# Nanobody variants against 6-carboxy-5,6,7,8-tetrahydropterin synthase

The target was 6-carboxy-5,6,7,8-tetrahydropterin synthase from Myxococcota.

Target sequence: MARAVFTVSEEVRFCYGHRLLDYVGRCARIHGHNARVELVLGAETLDRRGFVMDFGDLEEVARRFIDDTLDHRLLLRRDDPVIPSLTAAGEVFVALDENPTAEFLARFIFEALTARAIPLKAVRFWETETSVATYEP

Starting nanobody (numbered sequentially along the chain): DVQLVESGGGVVQPGGSLRLSCVASGYPFYLLDMGWYRQAPGKEREKVAHINFFGRISYADSAKGRFTISRDESKNTVYLQMNSLRPEDTAAYYCRADTPINLRSYWGQGTLVTVSS

In silico complex, binder last:
Amino acid sequence: MARAVFTVSEEVRFCYGHRLLDYVGRCARIHGHNARVELVLGAETLDRRGFVMDFGDLEEVARRFIDDTLDHRLLLRRDDPVIPSLTAAGEVFVALDENPTAEFLARFIFEALTARAIPLKAVRFWETETSVATYEP
Amino acid sequence: DVQLVESGGGVVQPGGSLRLSCVASGYPFYLLDMGWYRQAPGKEREKVAHINFFGRISYADSAKGRFTISRDESKNTVYLQMNSLRPEDTAAYYCRADTPINLRSYWGQGTLVTVSS
């Protein structure tokens, strides 16, 4: 018999631009998405208030992270050849270690929020209404 | 712009310990990649230890087992605990911060560590 685990989920929506290097196709050109991110938290026990985590606290931490890093940002792999031109133009971008795919962004969000003590079990990243990437370690 | 202020350098005998501190300001600390570098006279600046904003740590081979990098988000501070110091650790030690936005790097002014009898 499986042991009961409490789970809660929170959704954050934002928009971003990106492109993929080493890719043949439309995604090699700069373009944008309206993203939906589902944060799945879990715990075997509840805290003294009966929570996995307070939804207000979760929303505050997650929203702040997304607003500070991803929302309304151009996401590029750090070796993207367009970066010198953007820098010269005074544009803001976010440099990431890998192509900013839905898969990478799901892991990026998972690792960043876990580092801030959010008890994540999974991140689900909806790049479109129908396409989802899930990072569950 | 990120401002970095190092402290904790000094003179110590071989086998001794020092803890370096670097206080960062001007950018949300939790989004910084932080590291310690050093430069001995006549040598190129080299990485000693690094901690990214996910908390992933790496060390130069010369530092492994003797040095520990850590951070305290409540104090906007990154530390380098240096144990079992050797004369070859003598150098100016620099705090470095990197921001994921615009790939900018920032350096402190450095703090001198001297290991001698």

All structures and effects on binding described here were computed predictions, not measurements.

## 1. F53E

F53E, in CDR2, was expected to reduce affinity sharply. The binder's F53 had packed against F108 on a target helix, and with glutamate no reliable complex was predicted. A charged side chain was probably a poor partner for that aromatic surface. The starting sequence remained the working design.

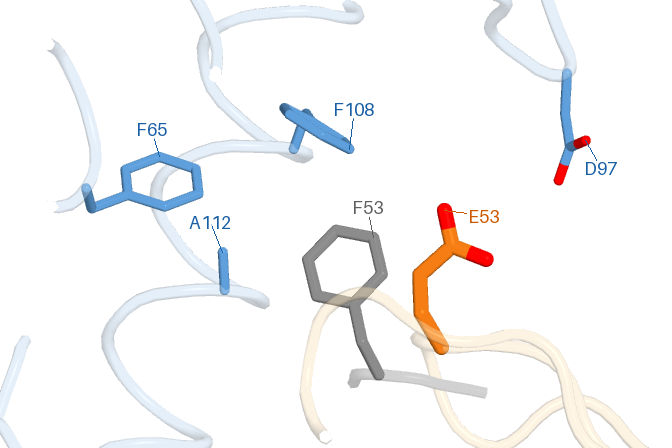
F53E near target F65, F108 and A112, with the old side chain in gray, the new one in orange and target residues in blue. Here and below, any dashes link polar atoms that lie close in one sampled model; the text follows the consensus of the predictions, so the two can differ.

## 2. I101E

The CDR3 mutation I101E was expected to enhance affinity. Isoleucine had rested against target V94, whereas glutamate formed a salt bridge with target R73, suggesting that a polar residue suited this spot. The binder also gained packing from Y30 to target D68 and a hydrogen bond from N102 to the target's E91 backbone. This variant became the working design.

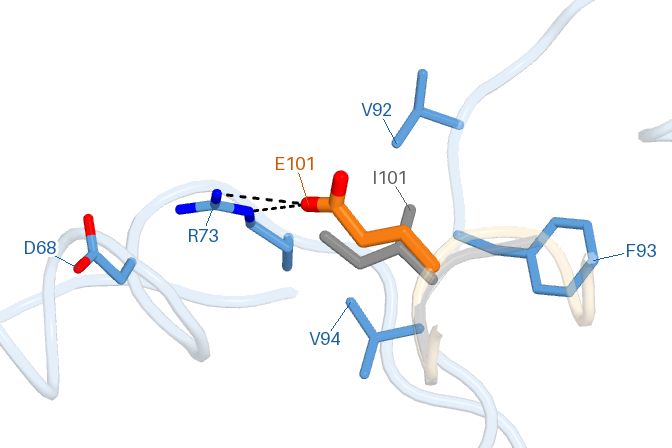
I101E with target R73, V92 and V94.

## 3. N102R

A large loss of affinity was predicted for N102R. The binder's asparagine had hydrogen-bonded to the backbone of target loop residues E91 and F93, and also packed on F93. With the much longer arginine, which probably could not reproduce that close fit, no dependable binding pose emerged.

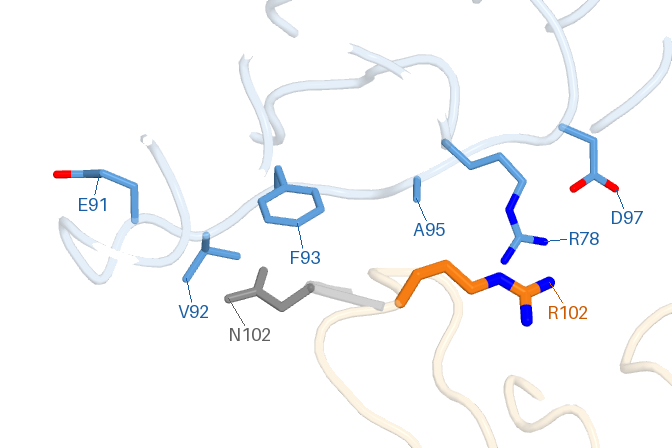
N102R, overlaid on the earlier design's pose, with target E91, V92 and F93.

## 4. L103W

L103W was expected to reduce affinity. In CDR3, leucine had nestled among target R78, I83, F93 and A95. Tryptophan kept R78 and A95 but lost the other contacts, as though too bulky to sit as deeply. A salt bridge from the binder's framework E73 to target R116 also disappeared.

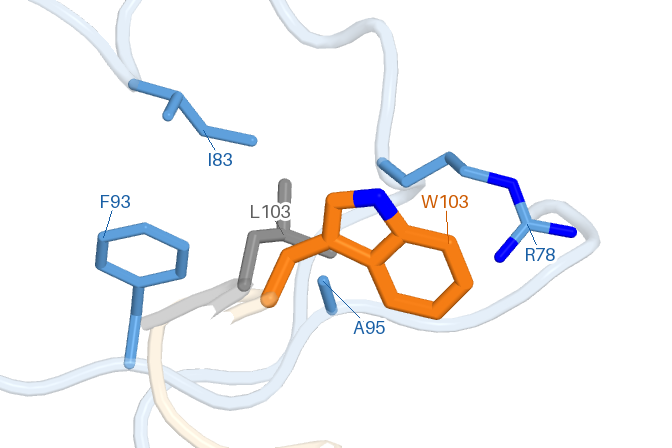
L103W among target R78, I83, F93 and A95.

## 5. E101Q

Expected affinity was essentially unchanged by E101Q. Glutamine replaced the salt bridge to target R73 with a hydrogen bond and packed on target V92. A neutral polar group therefore seemed to serve as well as a charge. The working design kept E101.

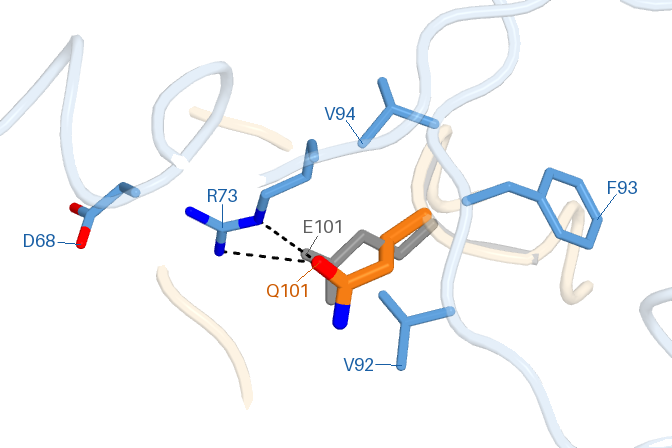
E101Q with target R73 and V92.

## 6. N102V

With N102V, affinity was expected to fall steeply, and the complex could not be modelled with confidence. Valine is compact but has no side-chain group to hydrogen-bond with the backbone of target E91 and F93. Together with the arginine variant, this suggested that both the length and the amide of asparagine mattered.

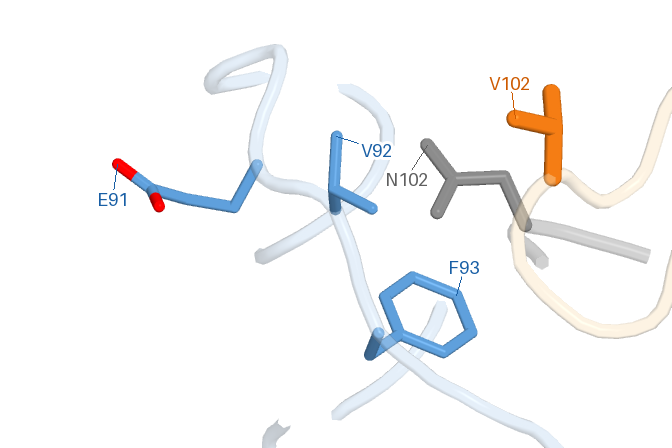
N102V beside target E91, V92 and F93.

## 7. Y30Q

Y30Q, in CDR1, was expected to reduce affinity greatly. Tyrosine had hydrogen-bonded to target D68 and packed against both D68 and R116, each on a helix. Glutamine retained only the R116 packing, probably because it lacked the reach and broad face of the ring.

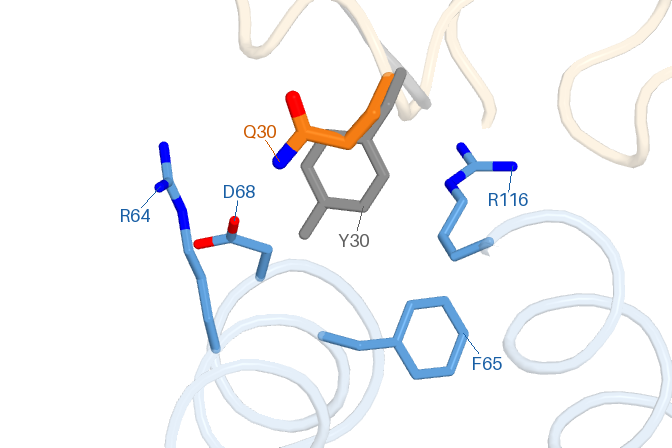
Y30Q with target D68 and R116.

## 8. F54E

The prediction for F54E was a severe drop in affinity. This CDR2 phenylalanine had lain along a target helix, covering F108, E111 and A112, and the variant had no credible docked structure. Glutamate removed a hydrophobic surface and may also have been repelled by target E111.

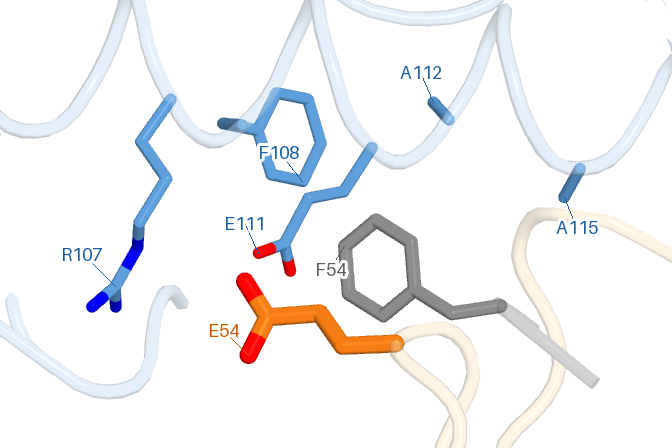
F54E against target F108, E111 and A112.

## 9. Y30N

Y30N was expected to weaken binding drastically. Asparagine, shorter still than glutamine, presumably could not replace tyrosine's contacts with target D68 and R116, and the predicted pose became unreliable. Neither amide stood in for the aromatic residue.

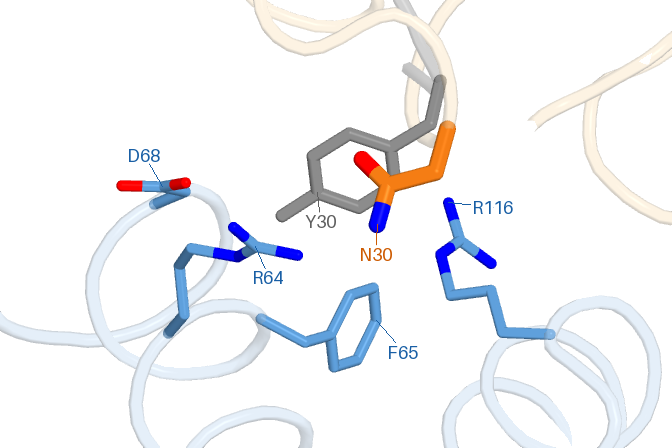
Y30N near target F65, D68 and R116.

## 10. P100M

Affinity was expected to rise with P100M. This CDR3 position kept its backbone-to-backbone hydrogen bond with A95 on a target strand, while methionine reached across to pack on target F108. That added hydrophobic contact was a plausible source of the gain. The binder's E101 also began to pack on target V92. The mutation joined I101E in the working design.

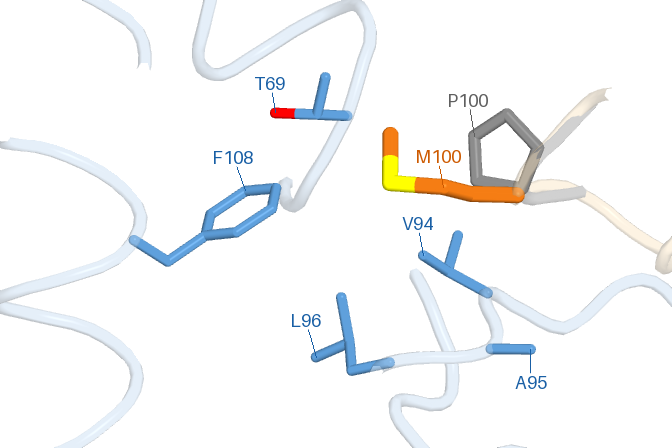
P100M with target V94, A95 and F108.

## 11. L31D

L31D was expected to lower affinity by a wide margin. The CDR1 leucine had packed against target D68, so aspartate would have brought like charges together while removing nonpolar surface. Consistent with that, no trustworthy pose was found.

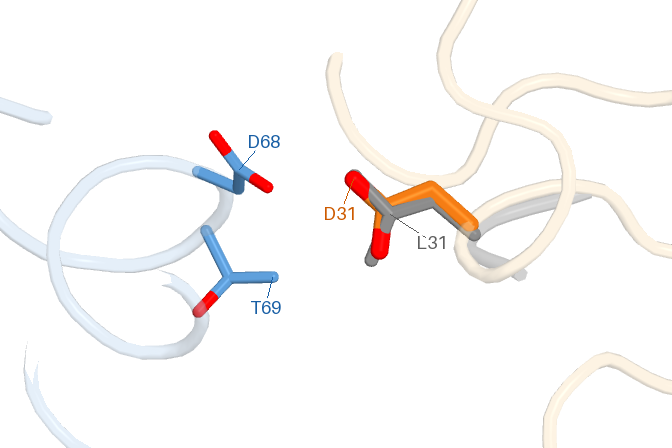
L31D, superimposed on the earlier design's pose, with target D68 and T69.

## 12. N52D

No appreciable change in affinity was expected from N52D. Neither side chain at this CDR2 position touched the target consistently. The salt bridge between binder R56 and target E111 was lost without an evident penalty, hinting that it was dispensable. The working design retained N52.

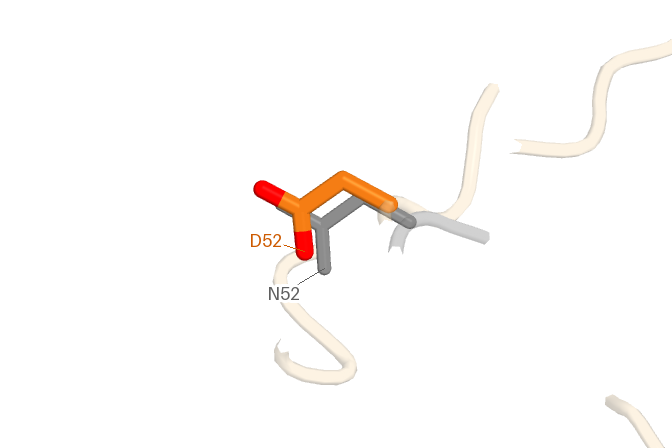
N52D, with no target residue close enough to be drawn.

## 13. F54W

F54W was expected to reduce affinity. Tryptophan still packed on target F108 and E111 and added a hydrogen bond to E111, but it lost A112. Elsewhere, binder Y30 picked up a contact with target R64. The new interactions apparently did not make up for phenylalanine's closer fit along the helix.

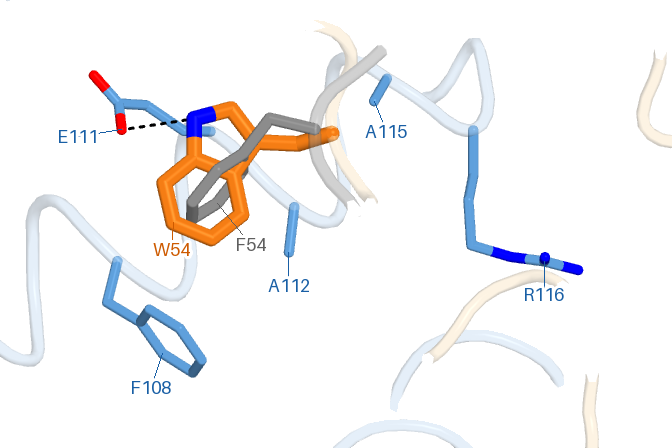
F54W with target F108, E111 and A112.

## 14. L31Y

Weaker binding was predicted for L31Y. The new tyrosine hydrogen-bonded to target D68 and packed on D68 and T69, while the neighbouring binder Y30 lost its own bond to D68. The larger ring may have disturbed the seating of CDR1, though the contacts alone did not explain the decline.

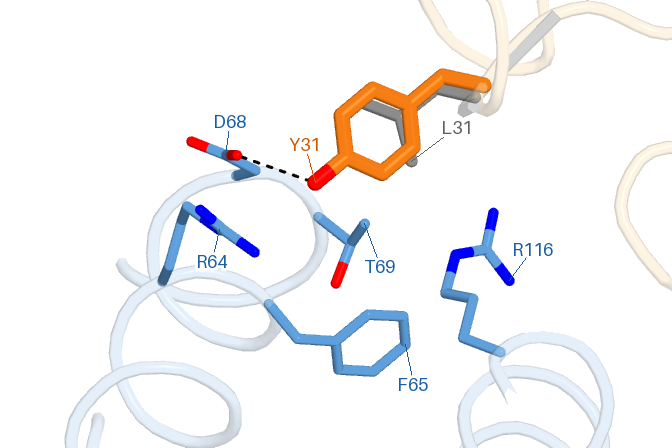
L31Y beside target D68 and T69.

## 15. Y30F

Y30F was expected to leave affinity about the same. Removing the hydroxyl cost the hydrogen bond to target D68, but phenylalanine packed on target F65, D68, T69 and R116 and kept the backbone hydrogen bond to R116. Set against the glutamine and asparagine variants, this pointed to the ring as the important feature. Y30 stayed in the working design.

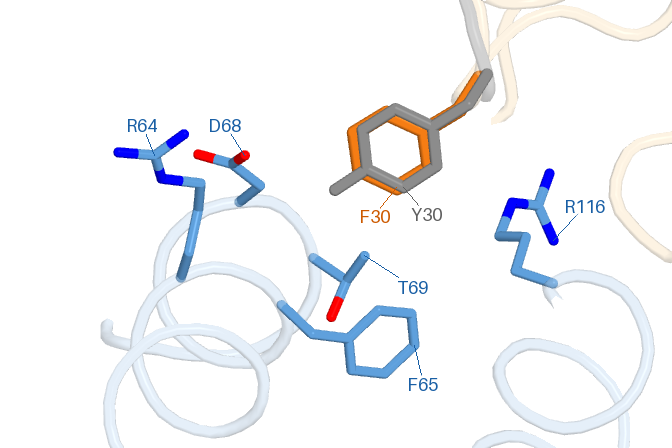
Y30F among target F65, D68, T69 and R116.

## 16. G55L

G55L, in CDR2, was expected to enhance affinity. Glycine had made no lasting contact, whereas leucine packed on target A115. This probably extended the hydrophobic cover that binder F53 and F54 gave the same helix. The mutation was carried forward with P100M+I101E.

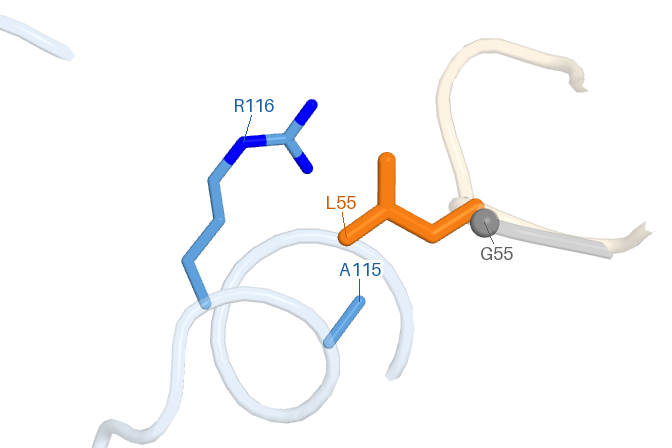
G55L with target A115 and R116.

## 17. M100I

A reduction in affinity was expected from M100I. Isoleucine preserved the backbone bond to target A95 and the packing on F108, and added V94. Elsewhere, binder L31 gained target T69, while binder F53 lost target A112. The branched side chain may have shifted the binder slightly, but the contacts gave no clear cause.

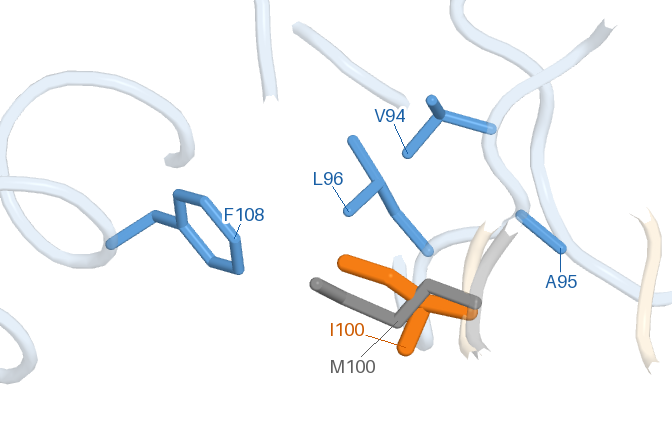
M100I with target V94, A95 and F108.

## 18. F53Y

F53Y was expected to reduce affinity substantially. Tyrosine kept target F108, A112 and a backbone hydrogen bond to R116, but lost phenylalanine's packing on F65 and R116. The binder's Y30 moved its packing from target D68 to F65, its L31 gained target T69, and its E73 regained the salt bridge to target R116. As with glutamate, a polar group seemed poorly tolerated in this hydrophobic site.

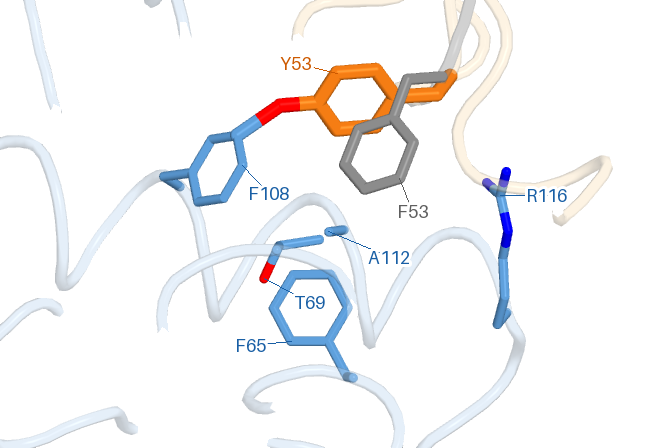
F53Y among target F65, F108, A112 and R116.

## The final design and what the target wants

The best design was G55L+P100M+I101E. It had a confidently predicted interface and was expected to enhance affinity greatly over the starting nanobody.

Final sequence: DVQLVESGGGVVQPGGSLRLSCVASGYPFYLLDMGWYRQAPGKEREKVAHINFFLRISYADSAKGRFTISRDESKNTVYLQMNSLRPEDTAAYYCRADTMENLRSYWGQGTLVTVSS

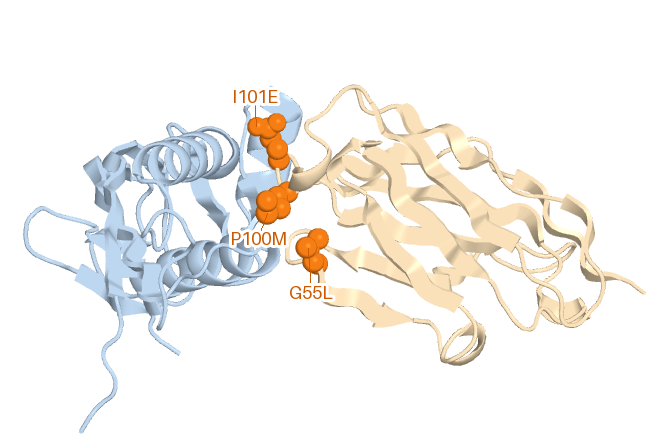
The final complex, with the target in pale blue, the binder in pale orange and the side chains that differ from the start as orange spheres.

The predictions favored hydrophobic cover over the target's helical patch of F65, F108, A112 and A115. Phenylalanine was preferred at binder positions 53 and 54, with leucine at 55 and a flexible methionine at 100 reaching target F108. Near target D68 and R116, the models favored an aromatic ring at binder position 30, with or without a hydroxyl, and leucine at 31.

Along target residues E91 to A95, the predictions favored CDR3 backbone pairing, asparagine at binder position 102 and leucine at 103. Position 101 accepted glutamate or glutamine. In the final model E101 packed on target V92 without a steady salt bridge to R73, so that charge pair appeared optional.

The mutations to avoid, on these predictions, were acids at binder positions 31, 53 and 54, amides at 30, and arginine or valine at 102. Larger aromatics at 31, 53, 54 and 103 and isoleucine at 100 were also disfavored, even where they added a contact or hydrogen bond.